Researcher: The target is a LysM domain-containing protein from Listeria: MAEKAKKKEDEQVVAATEIKHIAKAGEKLSKIATDNNVTIGHLIALNELSTMVLEEGQVVYIQK
The starting binder is this antibody Fv: VH: QVQLVQSGAEVKKPGSSVKVSCKASGGTFTDYTYHWVRQAPGQGLEWIGLIFPIYGLTSYNQKFKGRATITADKSTSTAYMELSSLRSEDTAVYYCARKDLLSPTSFDYWGQGTLVTVSS VL: QIQLTQSPSSLSASVGDRVTITCSASSSVGNIYWYQQKPGKAPKAWIYNASNLASGVPSRFSGSGSGTDYTLTISSLQPEDFATYYCQQSRNGPSTFGGGTKVEIK

Predicted structure:
């Protein structure tokens, strides 16, 4: 039971480790980085961004 | 005035590598991302990847991961794209283009293109 | 990766015609960019953020759309408009281009 529960918890942790933010109008990438205690470079790399300008409704992953 | 000047045409054999340069003038080099896009004869545009010179970060089209390497030299304001293990289907015009980090515009300036011909 | 499908792949039209080109995305995108390309030349930025004309683009061009469906329209086709038009997205992940629409003189 404990080993099976731990395996299920590990699988849920992998599936639940994704964290995302939906950008608001005019929201800056720097604020999202600060609010989530990550770097701007982390967000750029993780989301494969080509610019620092965000569009309203854009999904910005904090963690994948 | 903004200008992206690319290195000259190259003829390569299969299995070799090519490195194309893109020298930027006008504006501050680190205010932009630099992208590489290719076009095979009679075909459409294909995005290869980009670099953020300010962060030294790159991103690639999965098709080119392992073969394409994009770099930048901030001291000369020059972006580079190297493609290895060349095949005949890599014959194309290779363009560099830039995008403003802080503006919602498209690729506002493009280099003149570099023809790379891969033949035996 | 988001796929962009342009339609038609080519069209033949007369000077003065109204021309409409479509770009359909496989999933919702924030904005679409349009480029004009003439043979032997680099593409030129034409329309950004779906509807904004790039500098120097004639007012007979317009863009519209949202979500997955976007259009480029030429209200009265001129001889200099015969070119290939590409749509592009680059919101998240790898940038992708549509296959292009070649506009030819009838």
């Amino acid at each position: 039971m404990a080993e099976k529960a731990k395996k299920k918890e590990d699988e849920q942790v992998v599936a639940a480790t994704e964290i995302k933010h939906i950008a608001k109008a005019g929201e800056k990438l720097s604020k999202i980085a600060t609010d989530n205690n990550v770097t701007i470079g982390h967000l750029i790399a993780l989301n494969e961004l080509s610019t620092m300008v965000l569009e309203e409704g854009q999904v910005v992953y904090i963690q994948k | 005035q903004v200008q992206l000047v690319q290195s000259g045409a190259e003829v390569k054999k299969p299995g070799s590598s090519v490195k194309v340069s893109c020298k930027a003038s006008g504006g501050t080099f680190t205010d932009y991302t630099y992208h590489w896009v290719r076009q095979a004869p009679g075909q459409g545009l294909e995005w290869i990847g980009l670099i953020f010179p300010i962060y030294g970060l790159t991103s690639y089209n999965q098709k080119f991961k392992g073969r394409a390497t994009i770099t930048a030299d901030k001291s000369t304001s020059t972006a580079y794209m190297e493609l290895s293990s060349l095949r005949s289907e890599d014959t194309a015009v290779y363009y560099c283009a830039r995008k403003d980090l802080l503006s919602p515009t498209s690729f506002d300036y493009w280099g003149q293109g570099t023809l790379v011909t891969v033949s035996s | 990766q988001i796929q962009l499908t342009q339609s038609p792949s080519s069209l033949s039209a007369s000077v003065g015609d109204r021309v409409t080109i479509t770009c359909s995305a496989s999933s919702s995108v924030g904005n679409i960019y349009w480029y004009q390309q003439k043979p032997g030349k680099a593409p030129k930025a034409w329309i950004y953020n779906a509807s904004n004309l790039a500098s120097g683009v004639p007012s007979r061009f317009s863009g519209s759309g949202s979500g997955t469906d976007y259009t480029l329209t030429i209200s009265s086709l001129q001889p200099e408009d015969f070119a290939t038009y590409y749509c592009q997205q680059s919101r998240n992940g790898p940038s992708t281009f549509g296959g292009g629409t070649k506009v030819e003189i009838k």
Where do they meet?

Modeller: The structures and outcomes here are all computed predictions, not measurements. Numbering is sequential along each chain; H: and L: mark the antibody's heavy and light chains, and target residues have no prefix. CDR-H2 covers a target helix at Ile40, Gly41 and Ile44. CDR-H3 follows the adjoining loop through Ser50, Thr51 and Met52, while the light chain meets Glu55 through Gln58. Each trial is compared with the incumbent, the best design so far.

Researcher: What does L:N31Y do?

Modeller: L:Asn31 in CDR-L1 hydrogen-bonds to Glu55. The substitution is predicted to be neutral, so the start remains the incumbent. Tyrosine rests against Glu55 and bonds to it through its own backbone, perhaps an even exchange.

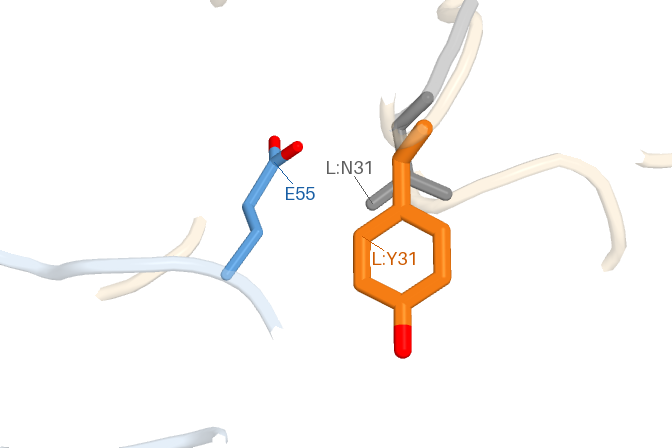
L:N31Y beside Glu55, with the old side chain gray, the new one orange and the target blue. Here and below, any dashes link polar atoms that lie close in one sampled model; the text goes by what most predictions agree on, which may be fewer bonds.

Researcher: And H:F52M + H:L102Y?

Modeller: H:Phe52 in CDR-H2 contacts Ile44, Leu49 and Ser50; H:Leu102 in CDR-H3 touches Met52. Predicted affinity is about unchanged, and the pair is not kept. Methionine retains Ile44 and Ser50, and tyrosine retains Met52. New packing by H:Thr33 may offset losses elsewhere, including the backbone hydrogen bond from H:Asp100 to Thr51.

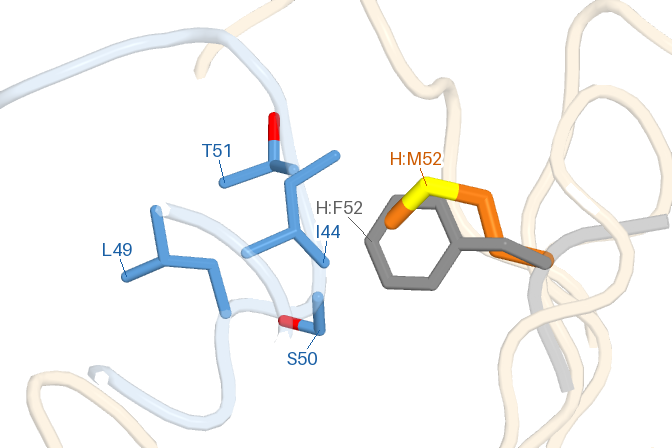
H:F52M with Ile44, Leu49, Ser50 and Thr51.

Researcher: How about H:L101H + L:N92R?

Modeller: H:Leu101 lies against Met52, and its backbone hydrogen-bonds to Thr51 and Met52. L:Asn92 in CDR-L3 has no consistent contact. The pair is expected to hurt. No reliable bound arrangement emerges; the more polar histidine may suit Met52 poorly, but either substitution could be responsible.

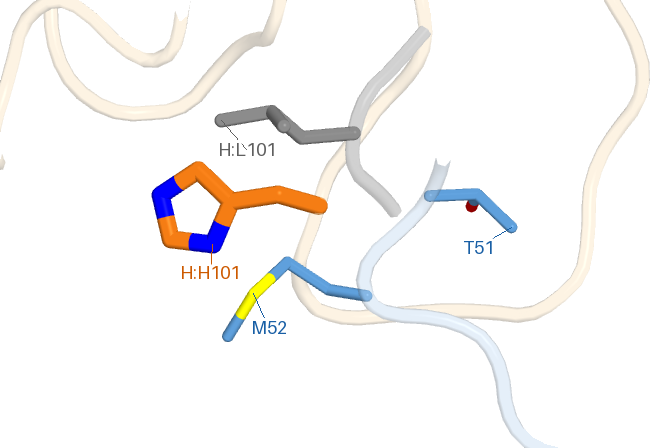
H:L101H beside Thr51 and Met52.

Researcher: What about H:Y55E + H:L102D?

Modeller: H:Tyr55 in CDR-H2 covers Ile40 and Ile44, and H:Leu102 meets Met52. This is predicted to diminish binding, and the antibody's placement becomes uncertain. Both substitutions put carboxylates where nonpolar surfaces meet, which is probably costly.

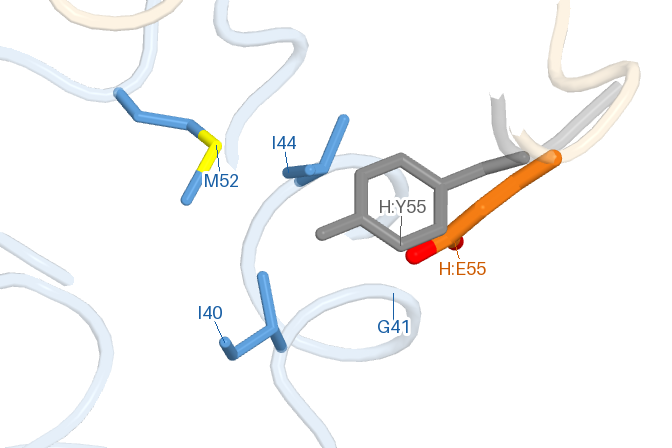
H:Y55E laid onto the incumbent's pose, with Ile40, Gly41, Ile44 and Met52.

Researcher: And H:L50V + H:P104L?

Modeller: H:Leu50 in CDR-H2 contacts Ser50, while H:Pro104 in CDR-H3 grazes Val53. The pair is predicted to be neutral and is set aside. H:Leu104 packs against Val53 and Glu55, but H:Val50 only brushes Leu49, and H:Tyr55 loses both isoleucines. The gains and losses may cancel.

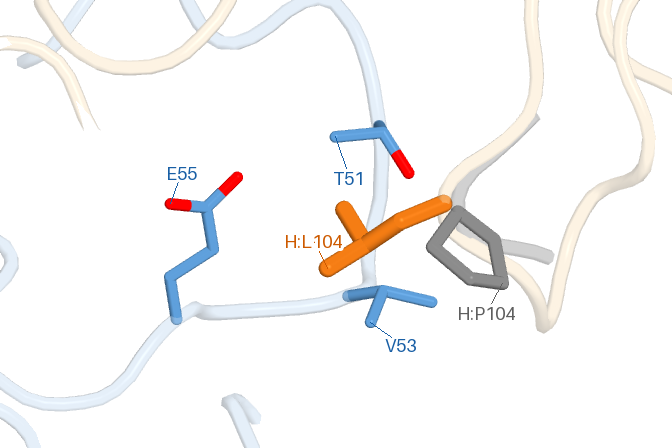
H:P104L near Thr51, Val53 and Glu55.

Researcher: What happens with L:P94Y?

Modeller: L:Pro94 in CDR-L3 just reaches Glu48. Replacing it is predicted to destabilize the complex severely, leaving no dependable model of the contacts. Proline may hold the loop in shape, or tyrosine may be too bulky here.

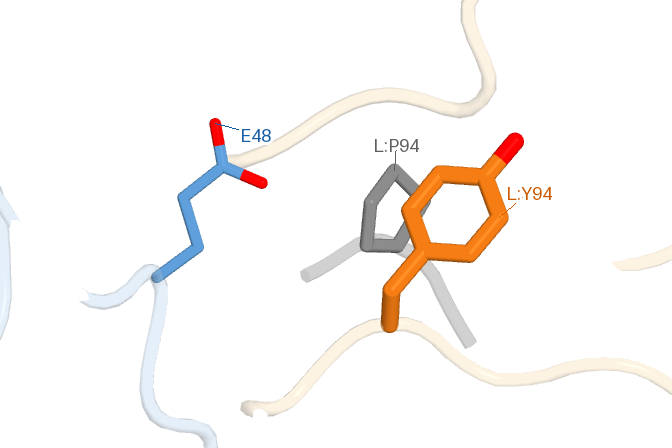
L:P94Y beside Glu48.

Researcher: And H:K99R?

Modeller: H:Lys99 in CDR-H3 hydrogen-bonds to Ser50 and lies against Thr51. The substitution is predicted to boost binding and gives a new incumbent. Arginine makes the same contacts, so they do not explain the gain, though its flat guanidinium group may offer better hydrogen-bond geometry.

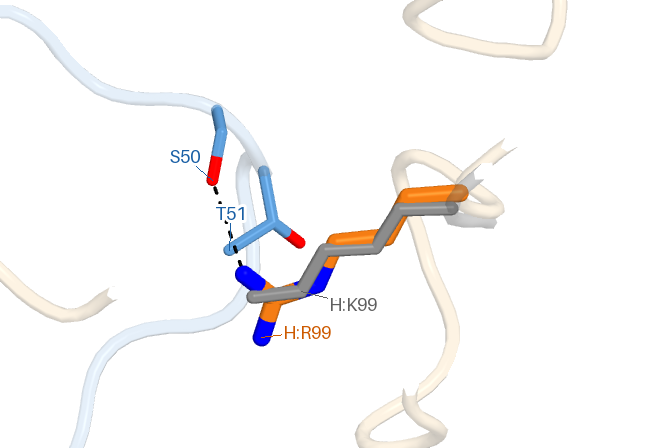
H:K99R with Ser50 and Thr51.

Researcher: How does H:F52L + L:R91N fare?

Modeller: H:Phe52 now contacts Ile44 and Ser50. L:Arg91 in CDR-L3 forms a salt bridge with Glu55 and touches Gln58. Predicted affinity decreases sharply, with no settled binding geometry. Asparagine cannot supply the salt bridge, a plausible cause, although the leucine may contribute.

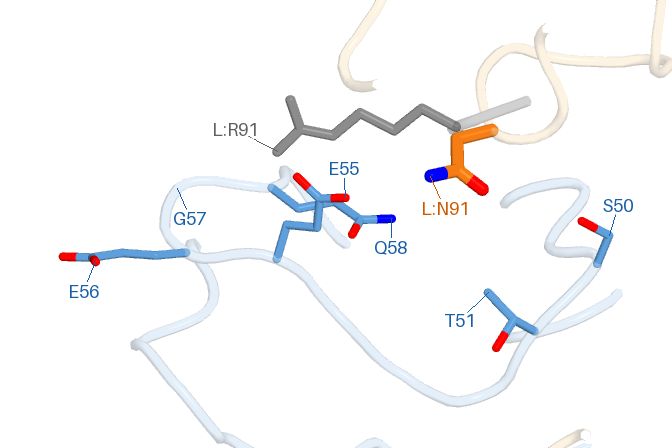
L:R91N near Glu55, Glu56, Gly57 and Gln58.

Researcher: What about L:N31D + L:G93N?

Modeller: L:Asn31 bonds to and rests against Glu55; L:Gly93 in CDR-L3 skims Asn47 and Glu48. The pair is expected to make little difference, so the incumbent stays. L:Asn93 packs against Glu48, a gain possibly cancelled by repulsion between L:Asp31 and Glu55.

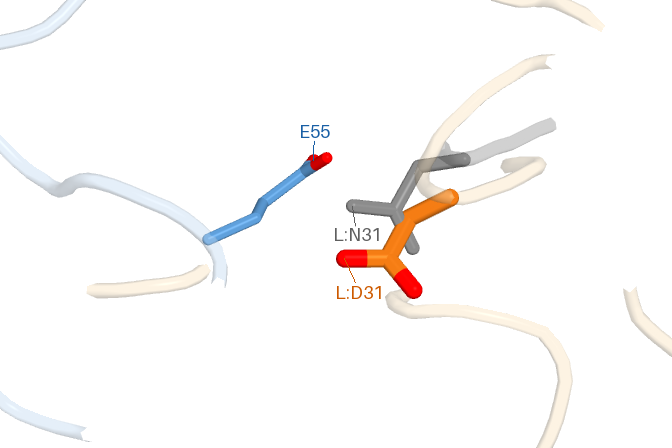
L:N31D beside Glu55.

Researcher: And H:Y55R + H:S59R?

Modeller: H:Tyr55 covers Ile40 and Ile44, and H:Ser59 in CDR-H2 lightly touches Glu48. The pair is predicted to be strongly deleterious, and the new contacts cannot be established. Arginine near Glu48 could be attractive, but trading an aromatic ring for a charge over the isoleucines may cost more.

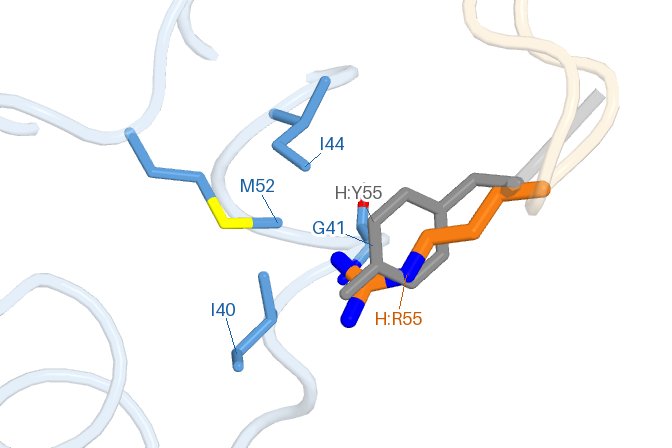
H:Y55R laid onto the incumbent's pose, with Ile40, Gly41, Ile44 and Met52.

Researcher: What does H:F52M + L:N49G do?

Modeller: H:Phe52 meets Ile44 and Ser50, while L:Asn49 in CDR-L2 grazes Glu55. This is expected to hurt. Methionine keeps only Ile44, and glycine makes no stable contact. Since H:F52M also appears in a neutral pair, the glycine or the different background may matter.

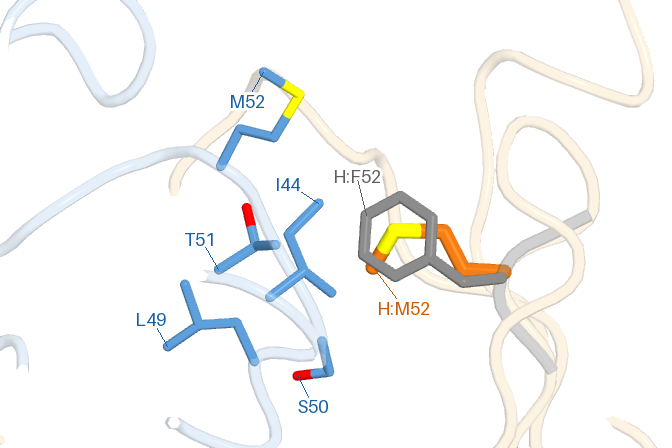
H:F52M with Ile44 and Leu49 through Met52.

Researcher: And H:L50Q + H:Y55N?

Modeller: H:Leu50 sits against Ser50, and H:Tyr55 against Ile40 and Ile44. The pair is predicted to destabilize the complex, and no trustworthy placement results. Polar amides probably replace these packing surfaces poorly, though their separate effects are unknown.

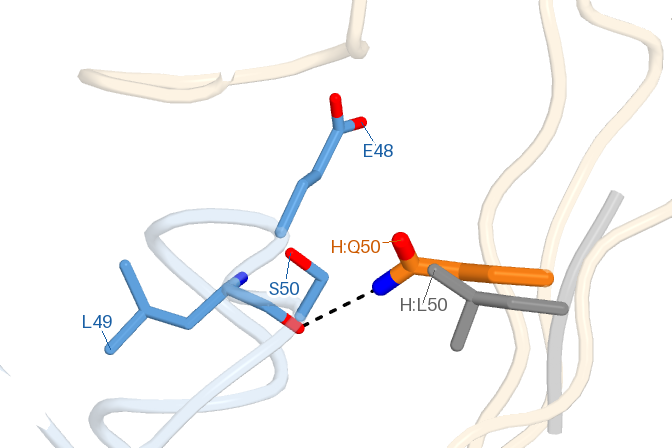
H:L50Q near Glu48, Leu49 and Ser50.

Researcher: How about H:L57I + L:G93N?

Modeller: H:Leu57 in CDR-H2 contacts Gly41 and Ile44; L:Gly93 skims Asn47 and Glu48. The pair is predicted to be beneficial, and both join the incumbent. Isoleucine adds Ala45 to the helix contacts, and asparagine again packs against Glu48. Isoleucine's branching may fit the helix better, or asparagine may help once L:Asp31 is absent.

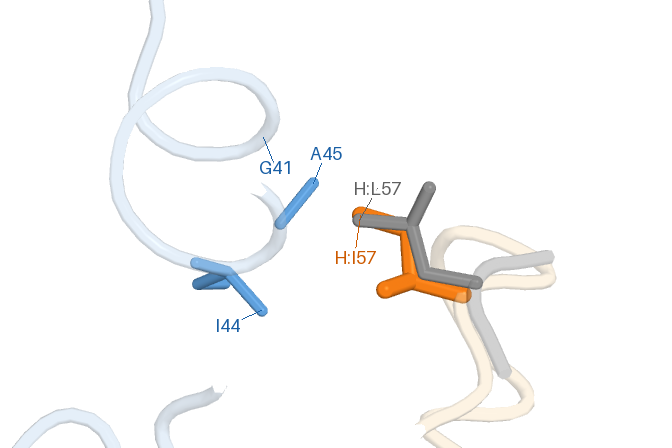
H:L57I with Gly41, Ile44 and Ala45.

Researcher: What about H:F52N + L:Y33G?

Modeller: Here H:Phe52 touches Ile44, Leu49, Ser50 and Thr51, while L:Tyr33 in CDR-L1 brushes Glu55. This is predicted to diminish binding greatly, leaving the bound arrangement unresolved. Asparagine may be too polar for that spot, and removing the tyrosine ring could undermine the antibody's own loop packing.

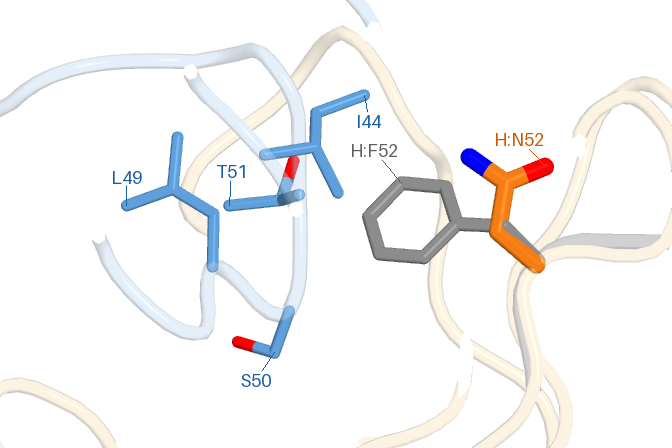
H:F52N laid onto the incumbent's pose, with Ile44, Leu49, Ser50 and Thr51.

Researcher: And H:S59D + L:Y33W?

Modeller: H:Ser59 and L:Tyr33 make only glancing contact, with Glu48 and Glu55 respectively. Predicted affinity decreases steeply. Aspartate sits against Glu48, bringing like charges together, while tryptophan has no lasting target contact. Repulsion is a likely contributor, though the larger ring may also disturb its neighbours.

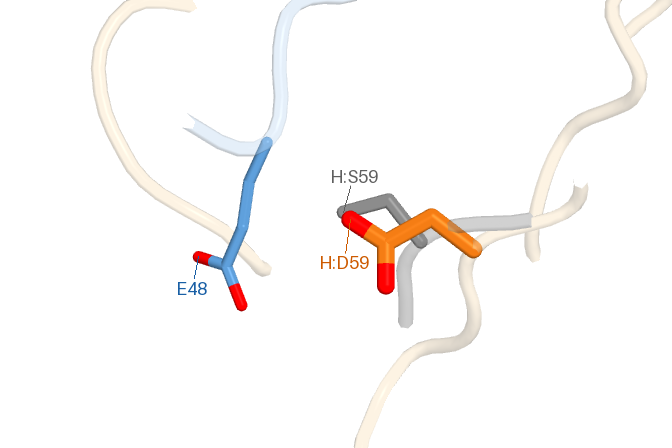
H:S59D beside Glu48.

Researcher: What happens with H:F52V + H:L102Y?

Modeller: H:Phe52 spans Ile44 and Leu49 through Thr51, and H:Leu102 touches Met52. The pair is predicted to boost binding greatly and is carried forward. Valine only grazes Ile44 and Leu49, while tyrosine keeps Met52. Elsewhere, H:Thr33 gains packing with Ser50, H:Tyr55 with Gly41, and H:Ser59 with Glu48, so a smaller residue may let its neighbours settle closer. The neutral pairing of H:L102Y with H:F52M hints that valine matters, but that background differs, so neither substitution earns sole credit.

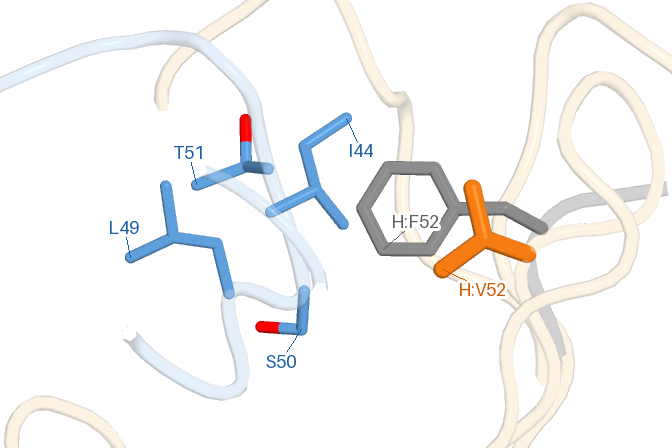
H:F52V with Ile44, Leu49, Ser50 and Thr51.

Researcher: And H:R99K + H:L101I?

Modeller: H:Arg99 bonds to Ser50 and touches Thr51; H:Leu101 holds Thr51 and Met52 through packing and backbone hydrogen bonds. The pair is predicted to be deleterious. All those contacts persist and so offer no explanation. The result fits the earlier preference for arginine, although isoleucine may also carry a cost.

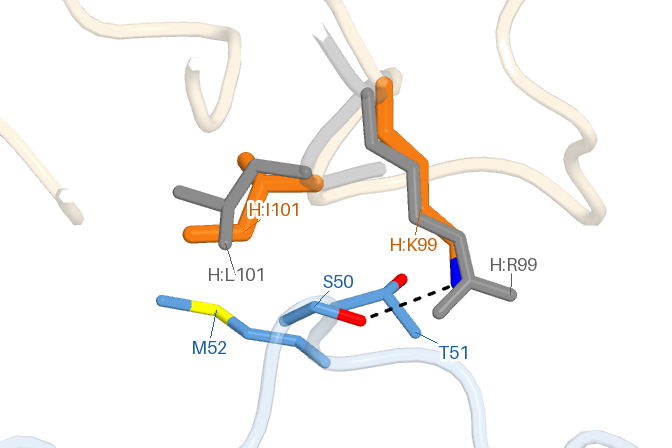
H:R99K + H:L101I with Ser50, Thr51 and Met52.

Researcher: What does H:I57W do?

Modeller: H:Ile57 lies on Gly41, Ile44 and Ala45. The substitution is expected to hurt badly. Tryptophan loses Gly41 and reaches Glu48. H:Ser59 loses Glu48, the hydrogen bond from L:Asn93 shifts to that residue's backbone, and H:Asp100 loses its bond to Thr51. The large ring probably crowds the interface.

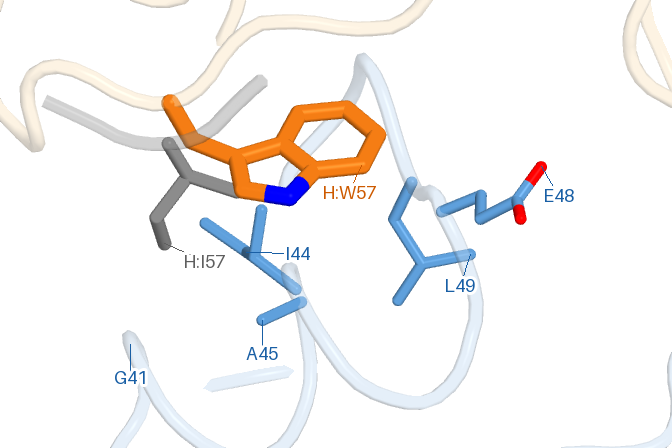
H:I57W with Gly41, Ile44, Ala45, Glu48 and Leu49.

Researcher: Which design is best overall?

Modeller: The one carrying H:F52V + H:L57I + H:K99R + H:L102Y + L:G93N. Its interface is confidently modelled, and it is predicted to bind far better than the start: VH: QVQLVQSGAEVKKPGSSVKVSCKASGGTFTDYTYHWVRQAPGQGLEWIGLIVPIYGITSYNQKFKGRATITADKSTSTAYMELSSLRSEDTAVYYCARRDLYSPTSFDYWGQGTLVTVSS VL: QIQLTQSPSSLSASVGDRVTITCSASSSVGNIYWYQQKPGKAPKAWIYNASNLASGVPSRFSGSGSGTDYTLTISSLQPEDFATYYCQQSRNNPSTFGGGTKVEIK

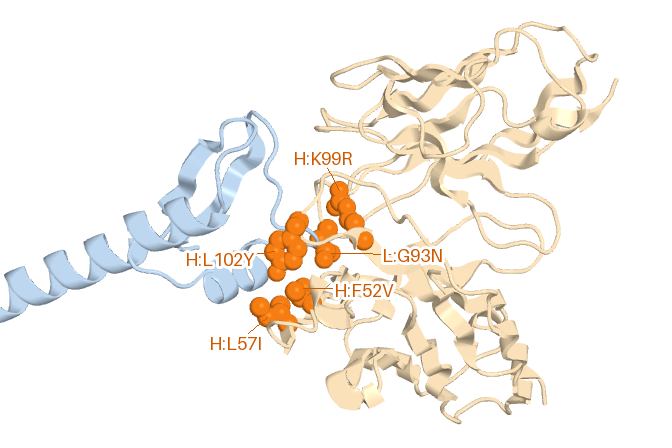
The final complex, with the target pale blue, the binder pale orange and the side chains that differ from the start as orange spheres.

Researcher: What does this target want from a binder?

Modeller: The predictions favor nonpolar cover for the helix from Ile40 to Ala45, supplied by the ring of H:Tyr55 and the medium-sized H:Ile57. Along Ser50 to Met52, they favor arginine over lysine at H:99, with hydrogen bonds from H:Thr33 and the backbones of H:Asp100 and H:Leu101, and packing from H:Leu50 and H:Leu101. Small H:Val52 and aromatic H:Tyr102 are favored as a pair. The glutamates suit positive or neutral polar partners: L:Arg91 and L:Asn31 for Glu55, and L:Asn93 for Glu48.

The predictions argue most directly against tryptophan at H:57 and tyrosine in place of L:Pro94. Less certainly, because the substitutions come in pairs, they disfavor charged or small polar residues at H:55, an acid at H:59 beside Glu48, and losing the salt bridge to Glu55.